# Substitutions in a minibinder against a RelE/ParE family toxin

The target is a type II toxin-antitoxin system RelE/ParE family toxin from Pseudomonadota.

Target sequence: MPPVPIRVRPRARRDIDAAFGHYLGEAGVEVALHFADEVEQALHLLARQPGLGSHRHAAWLRWPALRSWPLRPWPYVVLYQQLQDHLDIVRVLHTARDIAASLAGADDQG

Starting binder sequence: RRRRRRRRFRRVIRRIFDALNVYDWGDFDFEEEDEEEDDDEFDELLARYRARLAAAGTKEERKELLREILNELMELLQ

A model of the two together, with the target as the first chain:
Amino acid sequence: MPPVPIRVRPRARRDIDAAFGHYLGEAGVEVALHFADEVEQALHLLARQPGLGSHRHAAWLRWPALRSWPLRPWPYVVLYQQLQDHLDIVRVLHTARDIAASLAGADDQG
Amino acid sequence: RRRRRRRRFRRVIRRIFDALNVYDWGDFDFEEEDEEEDDDEFDELLARYRARLAAAGTKEERKELLREILNELMELLQ
């Protein structure tokens, strides 16, 4: 089965960059690279099997197509949806964050 | 000072990822190429690696180069 194309939203790209920078500054190059590896592996897996992510946030966020995939053991979650011609990576958020507020753009100043 | 370093740090990381293309995170296509905050030390850093980047044909080679650049970047920002 060919994987669907992946499209990473600018905001999701910024999320990934910020998380990587956090680990690079706090834990060093090897930890940060490990995080980047795990992000890549997760996105490739989801591109092959878009249905793996949970709809756990979809109902209360009123976003039926939204799926979540945890980046274990990292405290981050990939929020994504499958569109007709690609996998839409919406955000990559720290699990302690308010997801609803983050999706509404309340954390732009970060 | 730490906030200024963190902001500069994140911008530099994005530029490194774009230049090295090590991780296949899908298409970053509408990401603007933000060039308005030049950093001469960073530009000089990348210039030292330019030939090696052009010669690095495998993901493993590019990842080793990324590791090396990141280690040097951490030295610069201390």
């Amino acid at each position: 089965m060919p994987p669907v194309p992946i499209r990473v939203r600018p905001r999701a790209r910024r999320d990934i960059d910020a998380a990587f920078g956090h680990y690079l500054g706090e834990a060093g190059v090897e930890v940060a690279l490990h995080f980047a590896d795990e992000v890549e592996q997760a996105l490739h897996l989801l591109a092959r099997q878009p249905g793996l992510g949970s709809h756990r946030h979809a109902a209360w966020l009123r976003w039926p197509a939204l799926r979540s995939w945890p980046l274990r053991p990292w405290p981050y979650v990939v929020l994504y949806q499958q569109l007709q011609d690609h996998l839409d990576i919406v955000r990559v958020l720290h699990t302690a964050r308010d997801i609803a507020a983050s999706l509404a753009g309340a954390d732009d100043q970060g | 000072r730490r906030r200024r370093r963190r902001r500069r740090f994140r911008r530099v990381i994005r530029r490194i990822f774009d230049a090295l293309n090590v991780y296949d995170w899908g298409d970053f296509d509408f990401e603007e190429e933000d060039e308005e905050e030049d950093d001469d030390e960073f530009d000089e850093l990348l210039a030292r690696y330019r030939a090696r980047l052009a010669a690095a044909g495998t993901k493993e080679e590019r990842k080793e180069l990324l590791r090396e650049i990141l280690n040097e970047l951490m030295e610069l920002l201390q």

Every structure and outcome here is predicted, and none has been measured.

## Round 1: Lys63→Leu

The starting design is the incumbent, meaning the best so far. Its Lys63, in the third helix, forms a salt bridge with target Asp37. With Lys63→Leu, the binder may well bind just as before, according to the prediction. Leucine only grazes target Leu33, and binder Tyr23 loses its hydrogen bond to target Asp37. The bridge appears dispensable, but the substitution is not kept.

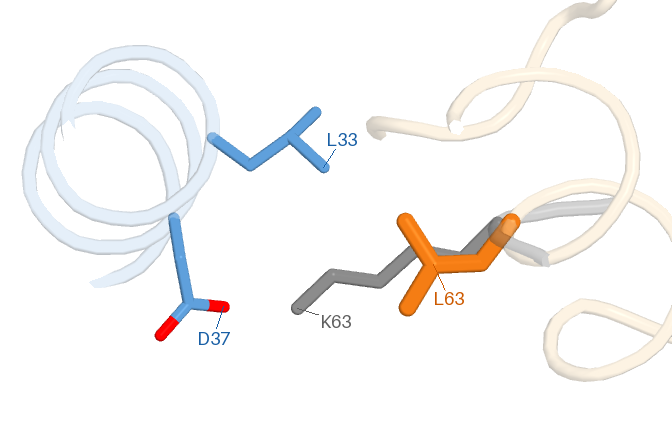
Lys63→Leu beside target Leu33 and Asp37, with the old side chain gray, the new one orange and target residues blue. The close-ups each come from a single predicted structure, whose polar contacts are dashed; the text goes by what most predictions agree on, which may be fewer bonds.

## Round 2: Asp27→Tyr

Asp27, in the binder's loop, makes backbone hydrogen bonds with target strand residues Ile6 and Val8. What Asp27→Tyr does, basically, is leave predicted binding as it was. Tyrosine gives up those bonds and brushes target Val8, so this design seems able to do without them. The incumbent stays.

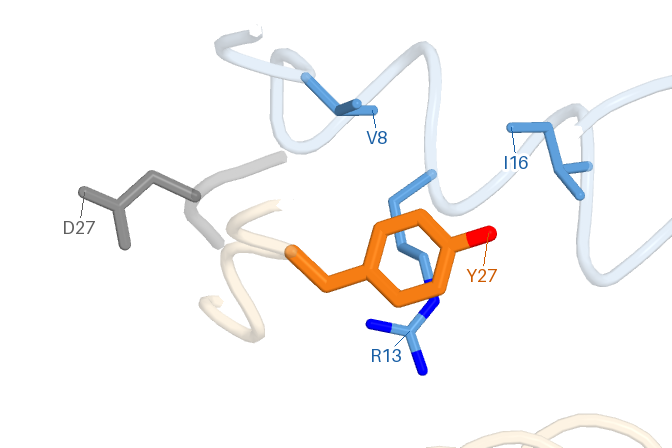
Asp27→Tyr near target Val8, Arg13 and Ile16, with the old binder laid onto the new pose.

## Round 3: Asp18→Glu + Phe28→Met

Asp18, in the binder's first helix, pairs with the charge of target Arg13, while loop residue Phe28 rests against target Val8 and Arg13. The pair can be called neutral for predicted binding. Glu18 scarcely reaches target Arg13, and Met28 keeps only the arginine contact. Neither lost interaction looks essential, and neither substitution is retained.

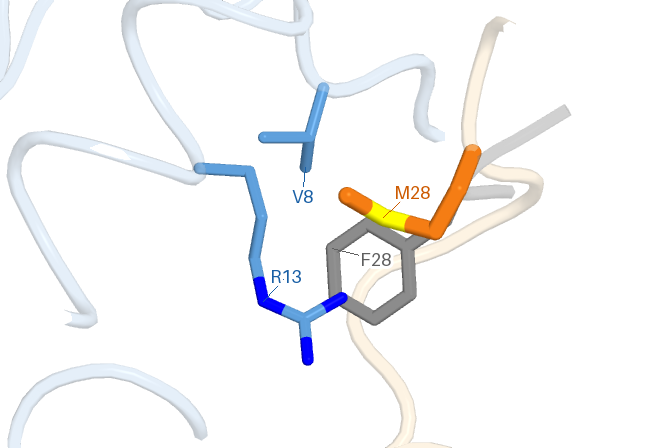
Phe28→Met with target Val8 and Arg13.

## Round 4: Leu70→Met

Leu70, in the binder's third helix, lies against target Phe20, Val29 and Leu33. The Leu70→Met variant is predicted to bind about as tightly as the incumbent. Methionine trades target Leu33 for Leu24, suggesting that this greasy surface accepts either hydrophobic chain. Leucine stays.

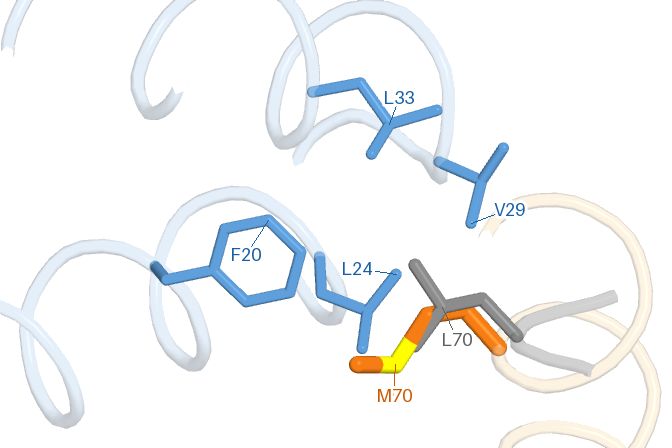
Leu70→Met among target Phe20, Leu24, Val29 and Leu33.

## Round 5: Arg2→Phe

Arg2, near the start of the binder's first helix, has no lasting contact with the target. No effect on affinity is expected from Arg2→Phe. The ring just skims target Gly25 and probably buries too little surface to matter. The incumbent stands.

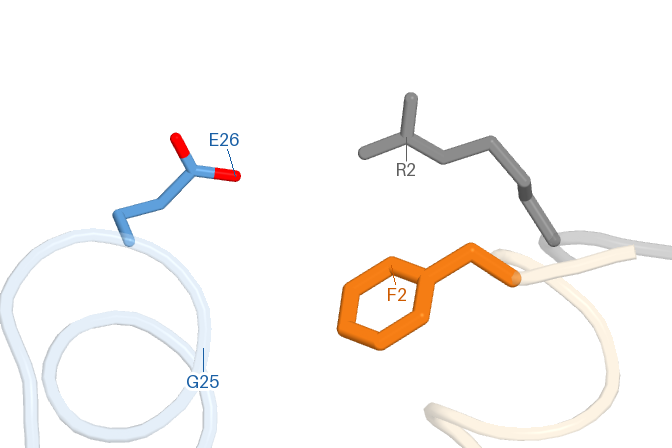
Arg2→Phe near target Gly25 and Glu26.

## Round 6: Arg14→Tyr + Trp25→Ser

Binder Arg14, in the first helix, touches target Asp17 and the like-charged Arg13. In the loop, Trp25 nestles among target Ile16, Ala36, Val39, Glu40 and Leu43. After both substitutions, the binder shows a large predicted loss in affinity, and they are discarded. No reliable bound arrangement emerges. Serine is probably too small and polar for that mostly hydrophobic pocket, although Tyr14 may also contribute.

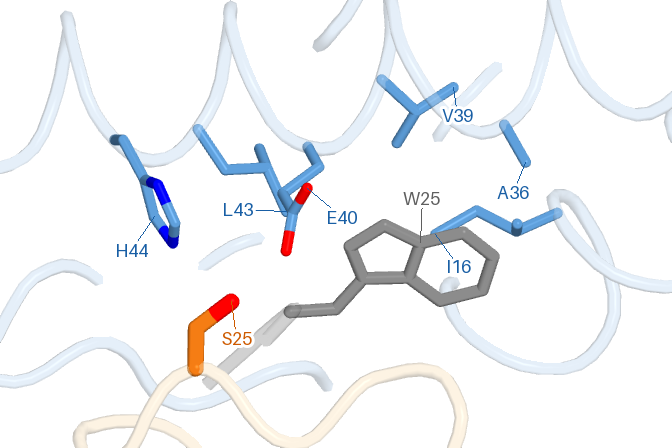
Trp25→Ser, laid onto the earlier pose, with target Ile16, Ala36, Val39, Glu40, Leu43 and His44.

## Round 7: Phe28→Glu + Asp29→Pro

In the binder's loop, Phe28 touches target Val8 and Arg13, while Asp29 has no consistent partner. With this pair, the binder may well bind more avidly, according to the prediction, and the variant becomes the incumbent. Glu28 lies along target Arg13 and forms a salt bridge with it, while Pro29 lightly touches target Val8 and Pro10. Charge pairing could help, as could proline's stiffening of the loop, but their shares cannot be separated.

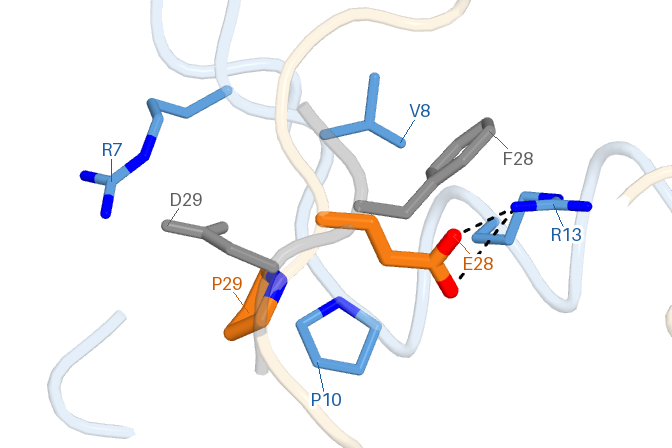
Phe28→Glu + Asp29→Pro beside target Arg7, Val8, Pro10 and Arg13.

## Round 8: Asp24→Tyr + Arg67→Ser

Binder loop residue Asp24 hydrogen-bonds through its backbone to target Glu40 and His44, and also bonds to and rests against that histidine. Arg67, in the third helix, touches target Leu33 and forms a salt bridge with target Glu30. What the pair does, basically, is sharply reduce predicted binding, so it is dropped. The model cannot place this binder with confidence. Two polar anchors change at once, and either could be responsible.

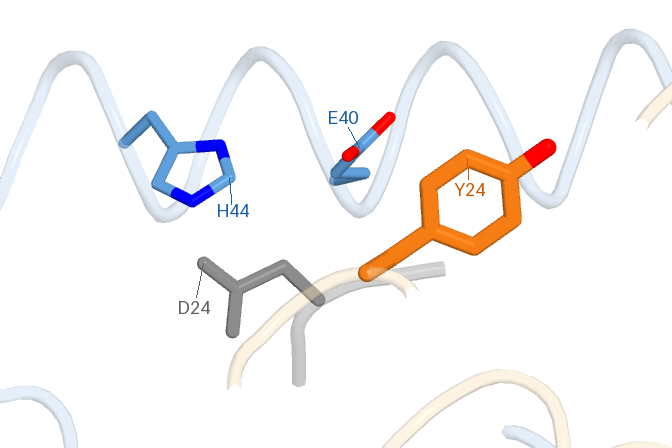
Asp24→Tyr with target Glu40 and His44.

## Round 9: Trp25→Phe

In the incumbent, loop residue Trp25 contacts target Arg13, Ile16, Val39, Glu40 and Leu43. Trp25→Phe can be called a winner for predicted binding, and it is carried forward. Phenylalanine keeps all those partners and adds target Ala36, while binder Asp27 gains a backbone hydrogen bond with target Val8. The smaller ring may fill the pocket while letting the loop settle better against the strand.

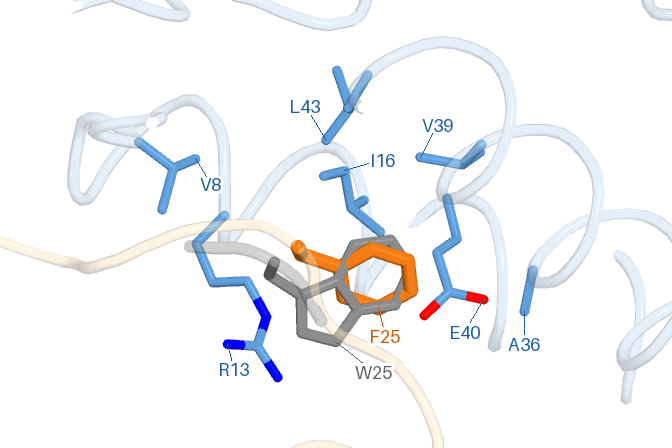
Trp25→Phe with target Val8, Arg13, Ile16, Ala36, Val39, Glu40 and Leu43.

## Round 10: Asp27→Phe + Phe30→Asp

Binder Asp27 pairs its backbone with target Ile6 and Val8, and nearby Phe30 now has no regular target contact. This variant is predicted to bind less tightly than the incumbent and is set aside. Phe27 leans on target Val8 and Arg13, and Asp30 touches target Pro10 and forms a salt bridge with target Arg14. Backbone bonding to the strand passes to binder Gly26 and Glu28, while binder Tyr23 and Asp24 each lose a hydrogen bond. The rearranged loop may cost more than the new bridge returns.

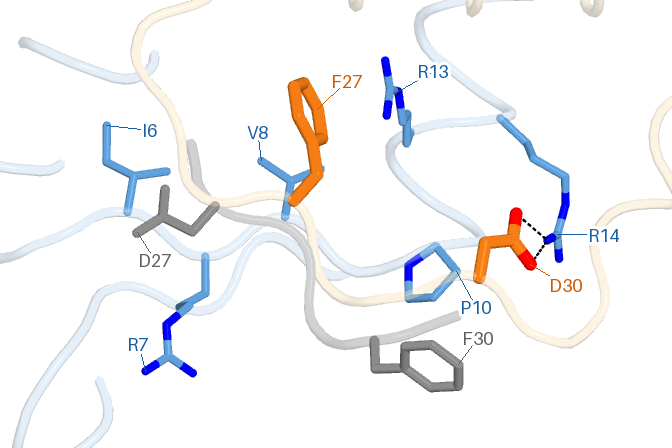
Asp27→Phe + Phe30→Asp near target Ile6, Arg7, Val8, Pro10, Arg13 and Arg14.

## Round 11: Arg10→Asp

Arg10, in the binder's first helix, lies against target Asp17, Ala18 and the like-charged Arg14. The expected effect of Arg10→Asp on affinity is detrimental, so arginine stays. Aspartate retains only the contact with target Ala18. Removing a repulsion apparently does not make up for shortening the side chain and placing a negative charge near target Asp17.

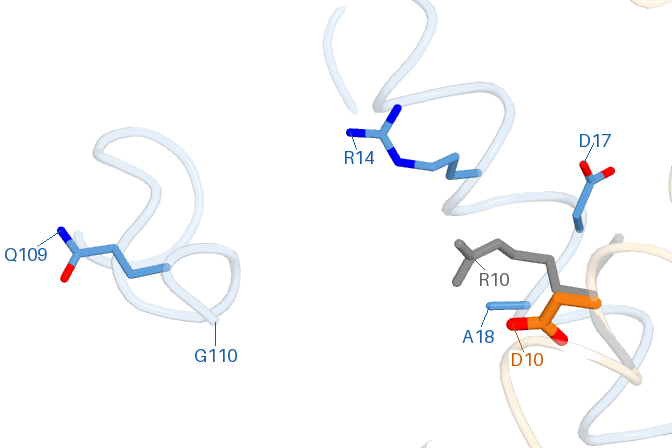
Arg10→Asp near target Arg14, Asp17 and Ala18.

## Round 12: Asp27→Phe + Glu33→Ala

Binder Asp27 bonds to the backbone of target Ile6 and Val8, while Glu33, further along the loop, has no stable target contact. After these substitutions, the binder shows a steep predicted loss in affinity, and the incumbent remains. Phe27 exchanges the backbone bonds for contact with target Val8, Arg13 and Ile16, and binder Phe25 and Glu28 lose touch with target Arg13. Ala33 still has no partner, making Phe27 the likelier cause, though the pair cannot establish that.

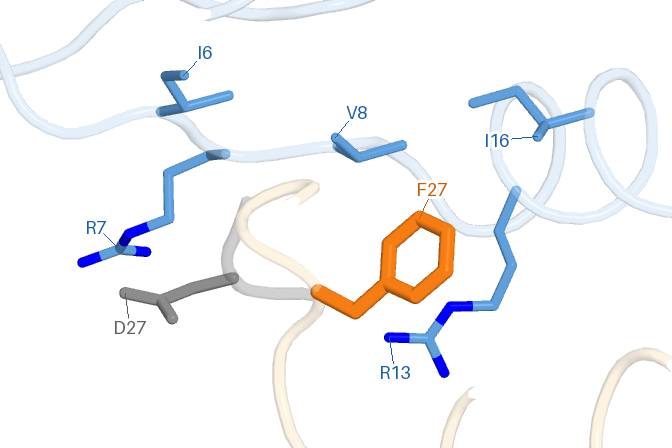
Asp27→Phe with target Ile6, Arg7, Val8, Arg13 and Ile16.

## Round 13: Tyr23→Trp

Binder loop residue Tyr23 rests on target Ala36, Asp37 and Glu40, and hydrogen-bonds to target Asp37 and the backbone of Leu33. With Tyr23→Trp, the binder may well bind far less avidly, according to the prediction, and tyrosine is retained. Tryptophan loses those bonds and moves onto target Arg13, Ile16, Ala36, Val39 and Glu40. The binder shifts, and its Asp24 loses the backbone bonds to target Glu40 and His44. The larger ring probably competes for the pocket that binder Phe25 uses.

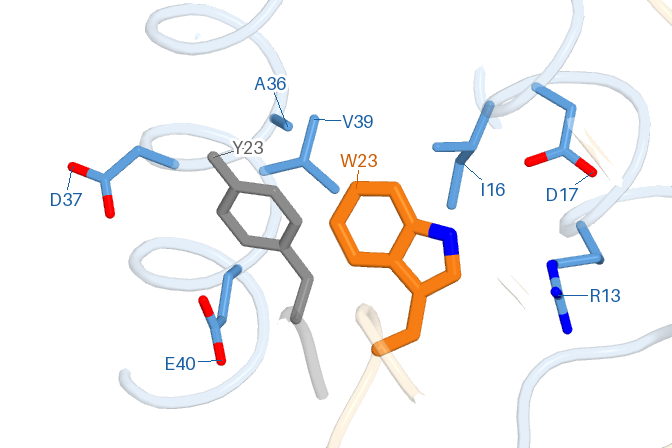
Tyr23→Trp with target Arg13, Ile16, Ala36, Asp37, Val39 and Glu40.

## Round 14: Phe42→Leu

Phe42, in the binder's second helix, makes no sustained contact with the target. What Phe42→Leu does, basically, is boost predicted binding, and this variant becomes the incumbent. Leucine also stays clear of the target, but binder Glu32 gains a salt bridge with target Arg14. Altered packing within the binder might reposition the loop, although the contacts do not establish a cause.

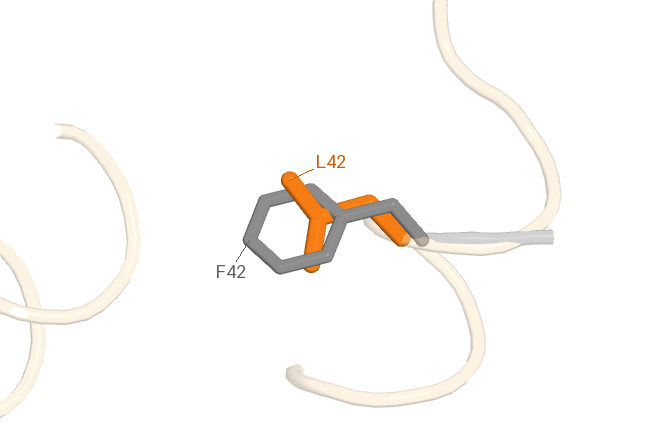
Phe42→Leu, with no target residue close enough to be drawn.

## Round 15: Ile13→Val

Ile13, in the binder's first helix, sits against target Phe20. Ile13→Val can be called a loser for predicted binding and is not adopted. Valine still touches target Phe20 and adds target Asp17, so lost partners do not explain the result. With one carbon fewer, it may cover the aromatic ring less fully.

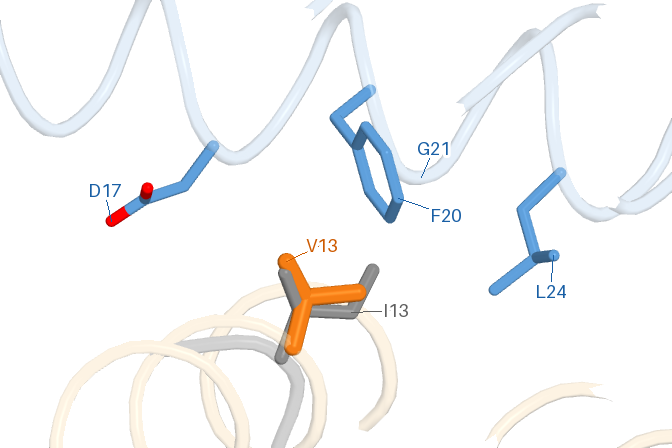
Ile13→Val near target Asp17, Phe20, Gly21 and Leu24.

## Round 16: Phe9→Arg

Phe9, also in the binder's first helix, covers target Gly21 and Leu24. The Phe9→Arg variant is predicted to bind much less tightly than the incumbent, which stays. No dependable model of the complex results. Glycine leaves room for a ring to lie close to the target helix, and a flexible, charged chain is probably a poor replacement on this nonpolar surface.

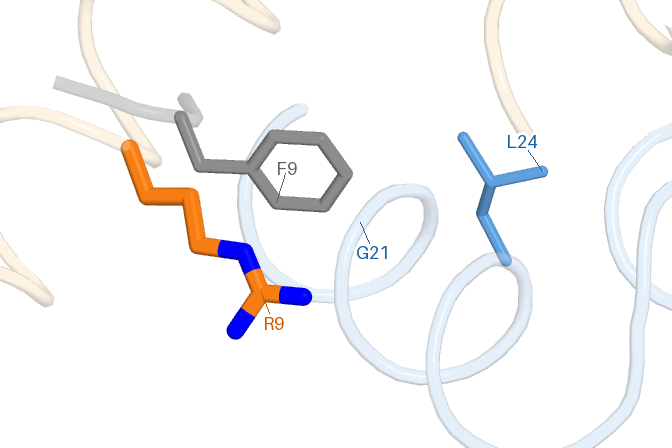
Phe9→Arg, laid onto the earlier pose, with target Gly21 and Leu24.

## Round 17: Tyr23→Trp

In the incumbent carrying Leu42, Tyr23 still touches target Ala36, Asp37 and Glu40 and hydrogen-bonds to target Leu33 and Asp37. The expected effect of Tyr23→Trp on affinity is strongly detrimental, and it is rejected. Tryptophan again enters the pocket at target Ile16 and Val39. Binder Asp24 loses its backbone bond to target His44 and sits near the like-charged Glu40. Tyrosine's size and hydroxyl both seem to keep the loop in place.

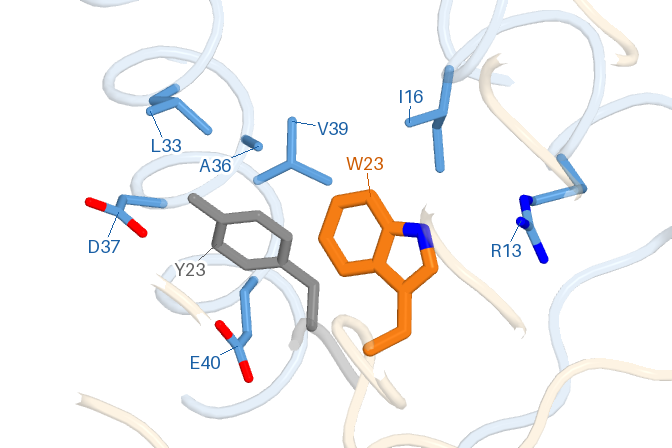
Tyr23→Trp with target Ile16, Leu33, Ala36, Asp37, Val39 and Glu40.

## Round 18: Arg10→Asp

Binder Arg10 still spans target Arg14, Asp17 and Ala18 in this incumbent. After Arg10→Asp, the binder shows a large predicted loss in affinity, so arginine is kept. Aspartate hardly reaches target Asp17 and Ala18, and binder Asp27 loses a backbone bond to target Val8. Short reach and acidic charge are again plausible causes, though the contacts do not clearly explain why the penalty is larger than in round 11.

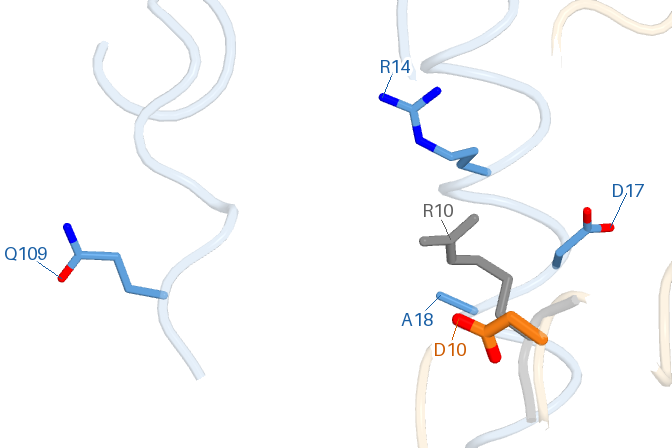
Arg10→Asp beside target Arg14, Asp17 and Ala18.

## Round 19: Asp27→Phe

Binder Asp27, bonded to the backbone of target Ile6 and Val8, now changes alone. With Asp27→Phe, the binder may well bind far less avidly, according to the prediction, and the incumbent holds. The ring settles on target Val8, Arg13 and Ile16, while binder Phe25 loses the latter two and binder Glu32 loses its salt bridge. Phe27 thus seems to crowd Phe25. Tyrosine was tolerated here in round 2, where it barely engaged the target, so the cost may depend on the surrounding loop and where the ring lands.

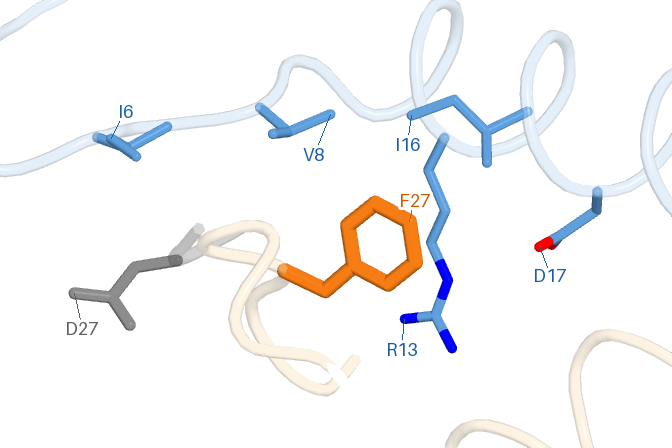
Asp27→Phe with target Ile6, Val8, Arg13, Ile16 and Asp17.

## The final design

The best design overall is the round 14 variant, carrying Trp25→Phe + Phe28→Glu + Asp29→Pro + Phe42→Leu. It is predicted to bind far better than the starting design, with a confidently modelled interface.

Final binder sequence: RRRRRRRRFRRVIRRIFDALNVYDFGDEPFEEEDEEEDDDELDELLARYRARLAAAGTKEERKELLREILNELMELLQ

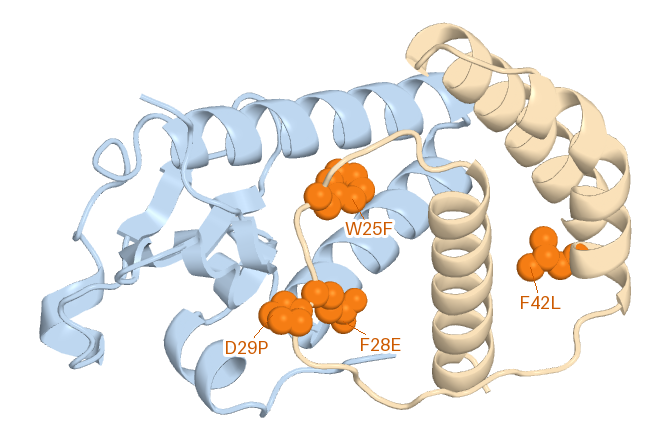
The whole final complex, with the target pale blue, the binder pale orange and side chains that differ from the start as orange spheres.

## What this target wants from a binder

The predictions favor hydrophobic cover for the target surface around Phe20, Gly21, Leu24, Val29 and Leu33. Binder Phe9, Ile13, Phe17, Leu66, Leu70 and Met74 supply it. Methionine is tolerated at 70, whereas arginine at 9 and valine at 13 are disfavored. Binder position 10 does better with arginine than aspartate, despite a like-charged neighbor on the target.

In the binder's loop, the predictions favor phenylalanine over tryptophan at 25, in the pocket lined by target Ile16, Ala36, Val39 and Leu43. Beside it they favor hydrogen-bonding Tyr23 and a small Asp27 whose backbone pairs with the target strand. Tryptophan at 23 and phenylalanine at 27 are best avoided, probably because they intrude on that pocket.

Glu28 and Pro29 are favored as a pair, although the final model shows them touching target Pro10 and Arg7, without the Glu28 salt bridge. Leu42 helps from outside the interface. Binder Asp24 and Arg67 are prudent to keep, since replacing them together was very costly, while the Lys63 salt bridge appears optional. Overall, the predictions favor a well-seated loop over extra aromatic bulk.